Scientist: The target is a lysozyme inhibitor LprI-like N-terminal domain-containing protein from Pseudomonadota: MRLINQRFPSLSPQDIRQHYNDCDSGVTPSMKICASYHWEKEDIRLNRLYARSMEKAKEMGFETLLVQAQRAWLTYRDAVCLYEGQIGTGGGAYEGLYMLSCMETLTKERADHLAADLRE

The starting design is an antibody Fv: VH: QVQLQQSGPRLVRPSQTLSLTCAISGDSVNSGLKSWSWIRQSPSRGLEWLGRTFFIKRWSNKYAVSVESRITVNPDTSRNQFTLQLNSVTPEDTALYYCARAPGGGPNGDAYDYWGQGTLVTVSS VL: QSALTQPASVSGSPGQSITISCTGTSSNIGFFDYVHWYQQHPDKAPKVLLYEVTKRASGVSSRFSGSKSGNTASLTISGLQAEDQADYHCQSLESLSALVFGGGTKLTVL

In silico complex, binder last:
């Protein structure tokens, strides 16, 4: 919700709930809100898992390695998703939608990876 | 090169179902990121968006609140067309009916760039 | 009655500029740059002129321009010509998943 509220501050919670359930509306603003919402969910989850992973890494003395891994992953995610936005649309009106879908997918995968590391 | 060709009856009796077909050439109904819509026009209400079918990973339909209990819009990939079915019609459904395409990517954003020729449908006993 | 309000008619003389308004709400026109304009000649289907408030559709003359202020979008036609006599429709959101057209404006070229 936070990232959506920063981008769309005039939207009510009811409008956000409507759009989070309707990624197939065929209406560009609605689809971007939906895609942003789904990426934000994974970003929030990733940040929580990263904080837990950092606690573990500090306890073991490996926090610098985790920082380096996460920084490399952020650079990779942003580069790949920019590329997929371009190639998926040929640079068209939906470039941002393809980029946001990529962002959601890669962020979820990273969060799942950290979750698996924490579960043992 | 894209053309939308409409067909269907021009006279329908009250309480019956209005069925219209929009055949597509120069494009595919399932090519993705396109909205395939029905829009009608009357002197009293002007242009009225009725609903659409849209494909990205699956088919999704949205309808105007005013008709959502009576309307169905269906794609037909085997015939490369989409249809309107409006149930329980009344004289207030008398209008000029258009099918139209809204692309997801291109020089016109998601505005309706190709329209059918229009079908004047009269609902009368 | 439409959620988008347009004047029923406007008129102008050749060479003049005219403006057609389309008033919505703070939830659609006031918030999103999501207003499309269509021109419709008699017995013809509508044709897109502008999209996303200001952007001209392919092949549309630069005499057609668009803007918005607050909850009102405007279509301006400069250098009015006889061929500009037509109905003009705005389109925006009724909800974040549904569309709506304005009531339409008949432009008469005197």
């Amino acid at each position: 919700m936070r990232l959506i509220n920063q981008r769309f501050p005039s939207l009510s919670p009811q409008d956000i709930r409507q759009h989070y359930n309707d990624c197939d509306s065929g209406v560009t603003p609605s689809m971007k809100i939906c895609a942003s919402y789904h990426w934000e969910k994974e970003d929030i989850r990733l940040n929580r898992l990263y904080a837990r992973s950092m606690e573990k890494a500090k306890e073991m003395g490996f926090e610098t390695l985790l920082v380096q891994a996460q920084r490399a992953w952020l650079t990779y995610r942003d580069a790949v998703c920019l590329y997929e936005g371009q190639i998926g649309t040929g640079g068209g009106a939906y470039e941002g939608l393809y980029m946001l879908s990529c962002m959601e997918t890669l962020t979820k995968e990273r969060a799942d990876h950290l979750a698996a590391d924490l579960r043992e | 090169q894209v053309q939308l060709q409409q067909s269907g009856p021009r006279l329908v009796r009250p309480s019956q179902t209005l069925s219209l077909t929009c055949a597509i050439s120069g494009d595919s109904v399932n090519s993705g990121l396109k909205s395939w819509s029905w829009i009608r026009q009357s002197p009293s209400r002007g242009l009225e968006w009725l609903g659409r079918t849209f494909f990205i990973k699956r088919w999704s339909n949205k309808y105007a609140v005013s008709v959502e209990s009576r309307i169905t819009v269906n794609p037909d990939t085997s015939r490369n067309q989409f249809t309107l079915q409006l149930n329980s019609v009344t004289p207030e459904d008398t209008a000029l009916y258009y099918c139209a395409r809204a692309p997801g990517g291109g020089p016109n954003g998601d505005a309706y760039d190709y329209w059918g020729q229009g079908t004047l449908v009269t609902v009368s006993s | 009655q439409s959620a988008l309000t347009q004047p029923a008619s406007v008129s102008g003389s050749p060479g003049q500029s005219i403006t057609i308004s389309c008033t919505g709400t703070s939830s659609n026109i006031g918030f999103f740059d999501y207003v499309h304009w269509y021109q419709q000649h008699p017995d013809k289907a509508p044709k897109v002129l502008l999209y996303e408030v200001t952007k001209r559709a392919s092949g549309v003359s630069s005499r057609f321009s668009g803007s918005k202020s607050g909850n009102t979008a405007s279509l301006t036609i400069s250098g009015l010509q006889a061929e500009d006599q037509a109905d003009y429709h705005c389109q925006s959101l009724e909800s974040l998943s549904a569309l709506v057209f304005g009531g339409g404006t008949k432009l008469t070229v005197l």

How does it sit?

Colleague: All structures and binding changes here are computed predictions, not measurements. H: and L: mark the antibody's heavy and light chains, each numbered sequentially, and target residues have no prefix.

CDR-H2 gathers around the target loop containing D24, which forms a salt bridge with H:R58. Nearby, H:K62 pairs with D22, and H:D110 hydrogen-bonds to T28. H:L33 rests against Y94 and Y98, while the light chain covers V27, P29, H19 and the stretch from F8 to L11.

Scientist: For the first round, what is your verdict on L:Y34N: a help, a hindrance, or neither?

Colleague: A predicted hindrance. This CDR-L1 tyrosine lies against V27 and P29. The variant cannot be placed reliably, but asparagine is probably too short and polar to cover that hydrophobic patch.

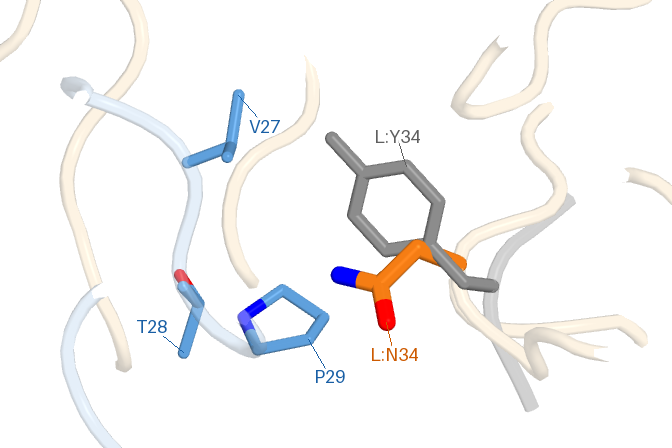
L:Y34N near target V27, T28 and P29, with the old side chain gray, the new one orange and target residues blue. Here and below, any dashes link polar atoms that lie close in one sampled model; some don't hold up in repeat predictions, and the text doesn't count them.

Scientist: Rate H:R52K with H:R58Y as a change to binding.

Colleague: Harmful, the prediction says. In CDR-H2, H:R52 hydrogen-bonds to the backbone of D24 and S25, while H:R58 pairs with D24. The new contacts are uncertain. Lysine lacks arginine's broad hydrogen-bonding head and tyrosine lacks its charge, so either mutation could be responsible.

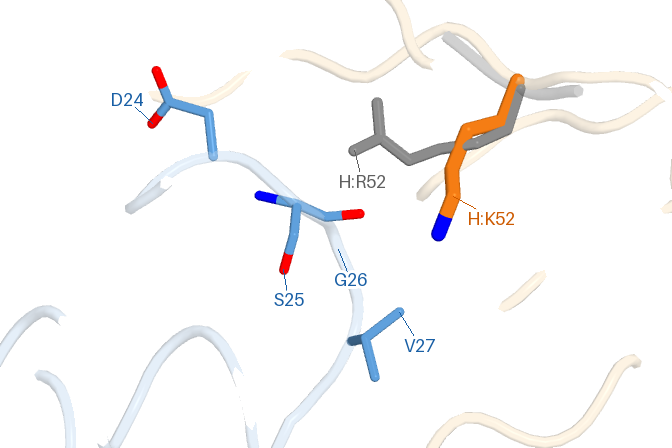
H:R52K laid onto the earlier pose, beside target D24 through V27.

Scientist: Is complex formation favoured or disfavoured by H:R52L?

Colleague: Disfavoured in the model, with no dependable pose. Leucine's side chain cannot hydrogen-bond to D24 or S25, which suggests that arginine's polar tip matters here.

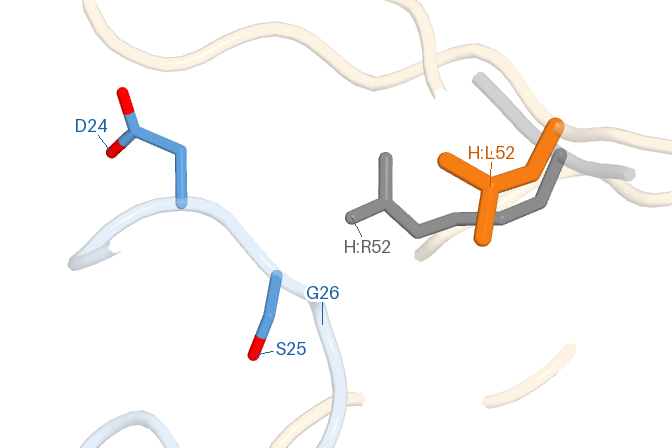
H:R52L laid onto the earlier pose, beside target D24, S25 and G26.

Scientist: Rate H:S60K: helps, hurts, or neutral?

Colleague: It is predicted to hurt. This CDR-H2 serine sits against D24. Lysine might seem a natural partner for that acid, but its placement is unresolved, and there may be too little room.

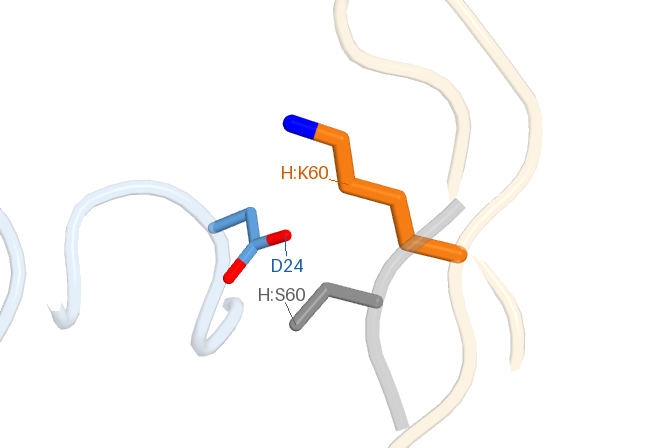
H:S60K beside target D24.

Scientist: Does H:L33Y with H:S60Y outperform the baseline?

Colleague: No, it is expected to underperform. H:L33 in CDR-H1 touches Y94 and Y98, and H:S60 touches D24, but neither new tyrosine can be located with confidence. Crowding is plausible at either site, and this round cannot separate them.

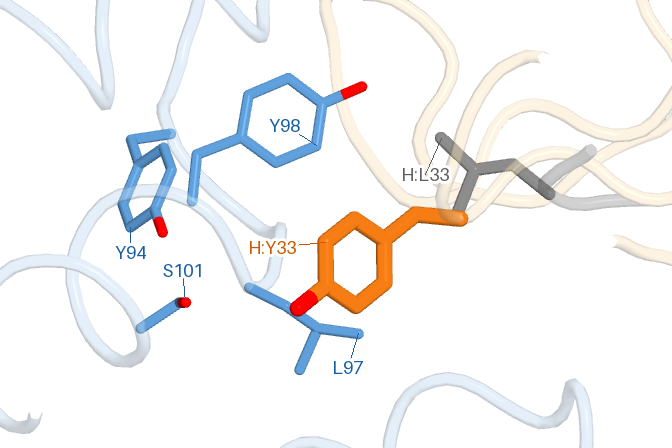
H:L33Y near target Y94, L97, Y98 and S101.

Scientist: Does the antibody bind better with H:D110R?

Colleague: No, worse, as modelled. This CDR-H3 aspartate hydrogen-bonds to both the backbone and side chain of T28. No clear pose emerges for arginine, which is longer, oppositely charged and presumably unable to replace a hydrogen-bond acceptor.

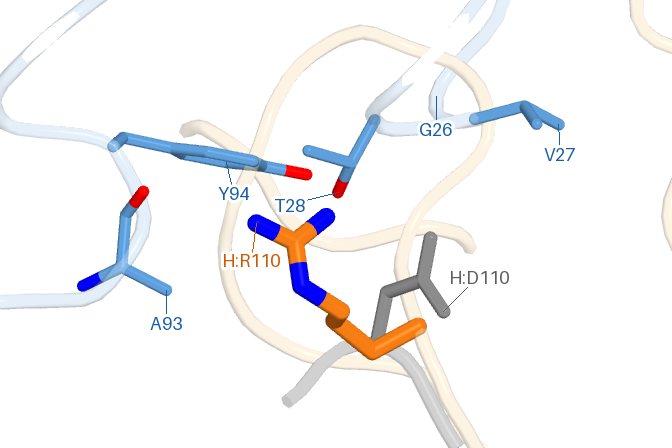
H:D110R laid onto the earlier pose, near target T28, A93 and Y94.

Scientist: Your verdict on H:S60P: help, hindrance, or neither?

Colleague: A computed hindrance. Whether the contact with D24 survives is unclear. Proline removes the hydroxyl and restricts the backbone. Taken with the other replacements, this suggests that the position suits a small, polar residue.

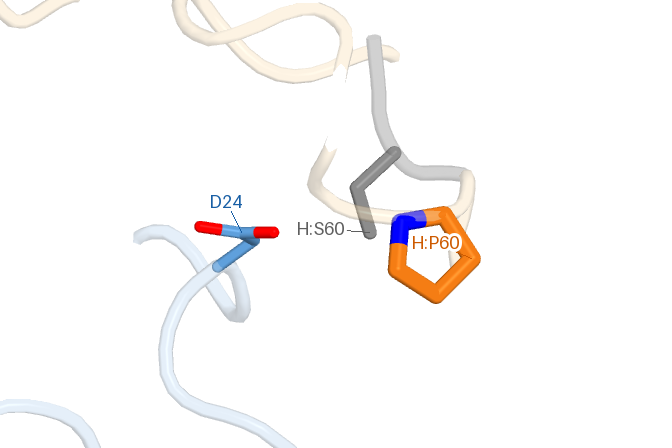
H:S60P laid onto the earlier pose, beside target D24.

Scientist: How would you rate H:D110F for binding?

Colleague: Harmful, by prediction, and without a trustworthy pose. Like arginine, phenylalanine adds bulk and removes the carboxylate that engages T28, so both results may share a cause.

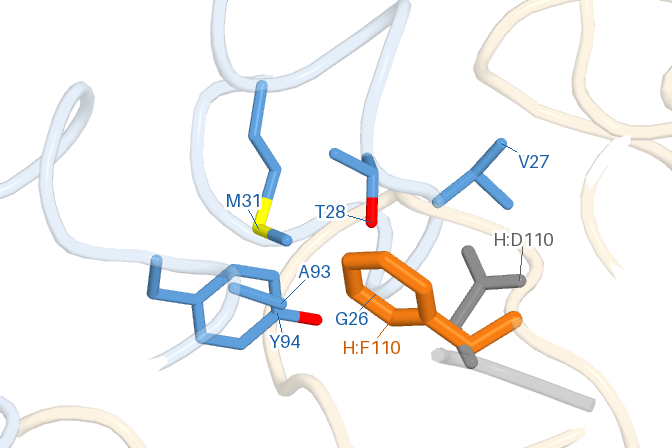
H:D110F laid onto the earlier pose, near target T28, M31 and Y94.

Scientist: Is complex formation favoured or disfavoured by L:L96H?

Colleague: Neither, as predicted, so the starting design remains the baseline. This CDR-L3 leucine touches D15 and H19, and its backbone hydrogen-bonds to S30. Histidine instead hydrogen-bonds to D22, which loses its salt bridge with H:K62. Elsewhere, L:F31 leaves S10, both it and L:F32 reach H19, and H:L33 reaches target L97. The gains and losses appear to cancel.

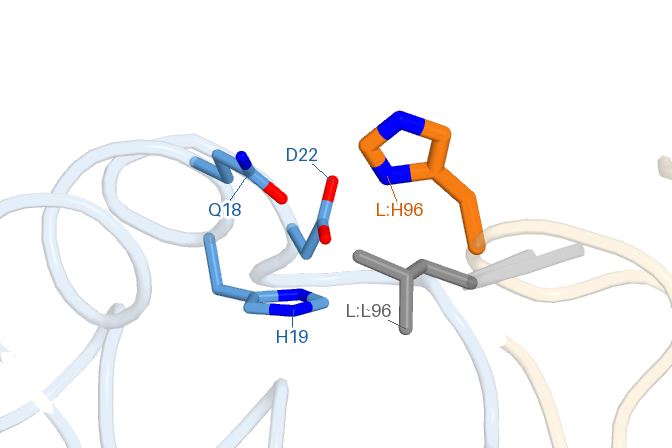
L:L96H near target Q18, H19 and D22, with the old binder laid onto the new pose.

Scientist: Rate H:I56R with L:F31Y: helps, hurts, or neutral?

Colleague: It helps in the prediction, and both mutations enter the baseline. In CDR-H2, H:I56 merely rests against D24, whereas arginine forms a salt bridge with it. In CDR-L1, L:F31 covers F8 through L11, whereas tyrosine holds no consistent contact. The H:K62 bridge to D22 also disappears. The new charge pairing may explain the gain, but neither mutation is tested alone.

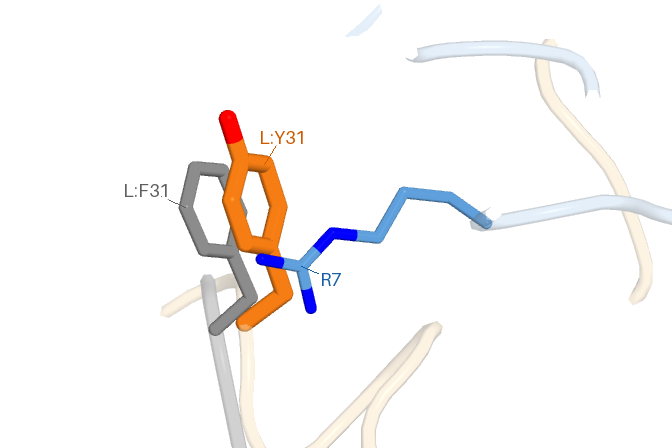
L:F31Y and target R7, with the old binder laid onto the new pose.

Scientist: Does H:F54I with L:L96F outperform this baseline?

Colleague: No, its computed binding is weaker. H:F54 in CDR-H2 lies across D24, G26 and M31, while L:L96 meets H19 and S30. The variant's arrangement is uncertain. Losing a flat ring at one site or adding bulk at the other could explain the result.

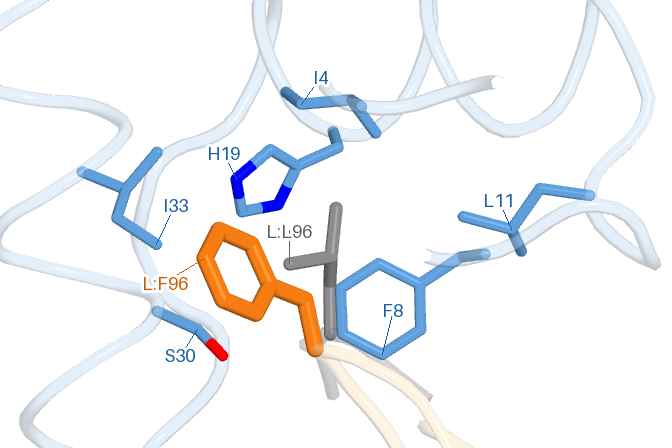
L:L96F laid onto the earlier pose, near target L11, H19, S30 and I33.

Scientist: Does the antibody bind better with L:S95R?

Colleague: Yes, better in the model, so the mutation is kept. This CDR-L3 serine has no lasting contact, while arginine just grazes D15, Q18 and H19 on a target helix. Meanwhile, H:R52 loses its packing against S25, and H:S60 its packing against D24. Positive charge near D15 may help, though such faint contacts do not fully explain the gain.

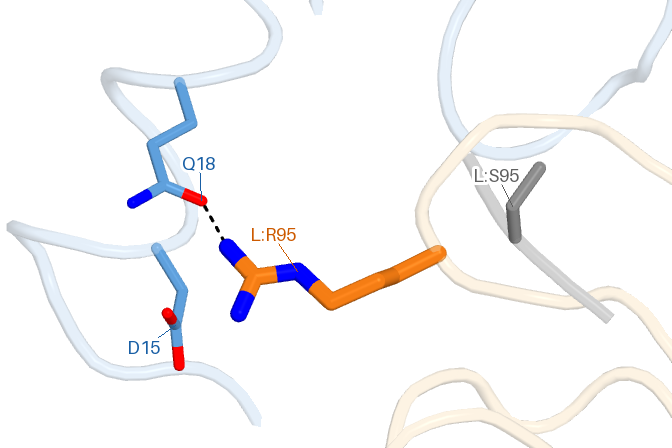
L:S95R near target D15 and Q18, with the old binder laid onto the new pose.

Scientist: And your verdict on L:S97L: help, hindrance, or neither?

Colleague: A predicted help, and it joins the baseline. Serine at this CDR-L3 position only brushes S25, V27 and S30, whereas leucine settles against D22, V27 and S30. The larger nonpolar side chain probably fills space beside V27. H:S60 also regains D24, while L:F32 loses I33.

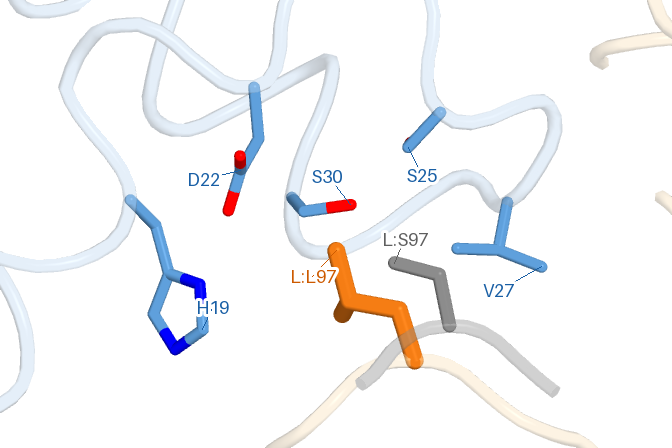
L:S97L among target H19, D22, S25, V27 and S30.

Scientist: Rate L:N28D as a change to binding.

Colleague: Roughly neutral by prediction, so it is not kept. Neither residue at this CDR-L1 position engages the target consistently, which probably leaves the added charge little to act on.

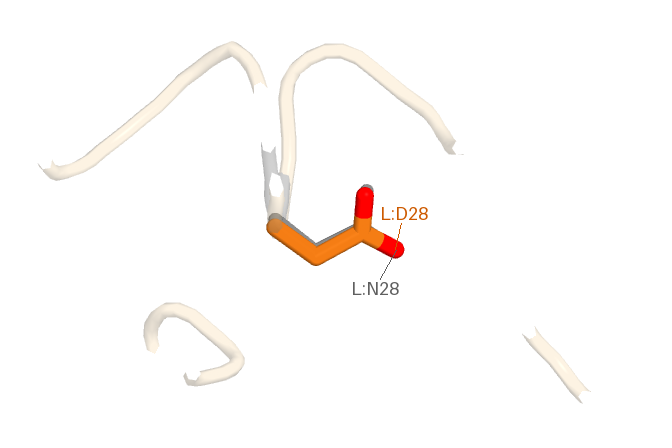
L:N28D, with no target residue close enough to be drawn.

Scientist: Which design is best overall?

Colleague: The one carrying H:I56R, L:F31Y, L:S95R and L:S97L: VH: QVQLQQSGPRLVRPSQTLSLTCAISGDSVNSGLKSWSWIRQSPSRGLEWLGRTFFRKRWSNKYAVSVESRITVNPDTSRNQFTLQLNSVTPEDTALYYCARAPGGGPNGDAYDYWGQGTLVTVSS VL: QSALTQPASVSGSPGQSITISCTGTSSNIGYFDYVHWYQQHPDKAPKVLLYEVTKRASGVSSRFSGSKSGNTASLTISGLQAEDQADYHCQSLERLLALVFGGGTKLTVL

Its predicted binding is far better than the starting design's, with moderate confidence in the interface.

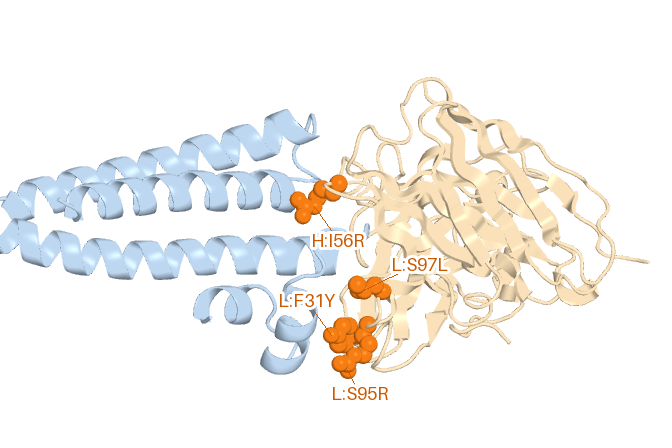
The final complex, with the target pale blue, the binder pale orange and the changed side chains as orange spheres.

Scientist: What does this target want from a binder?

Colleague: The predictions favour arginines around its acidic loop. In the final model, H:R56 and H:R58 form salt bridges with D24, while H:R56, H:S60 and H:R52 hydrogen-bond to the backbone of C23, D24 and S25, respectively. H:D110 supplies an acceptor for T28. On the neighbouring helix, L:R95 now pairs with D15 and hydrogen-bonds to Q18, and L:Y31 now hydrogen-bonds to H19.

They also favour aromatic or nonpolar cover: H:F54 over G26 and M31, L:Y34 on P29, and L:L97 against V27. They argue against shrinking L:Y34 to a small polar residue, removing the hydrogen-bonding groups of H:R52 or H:D110, and putting proline or a large side chain at H:S60, even one whose charge complements the target.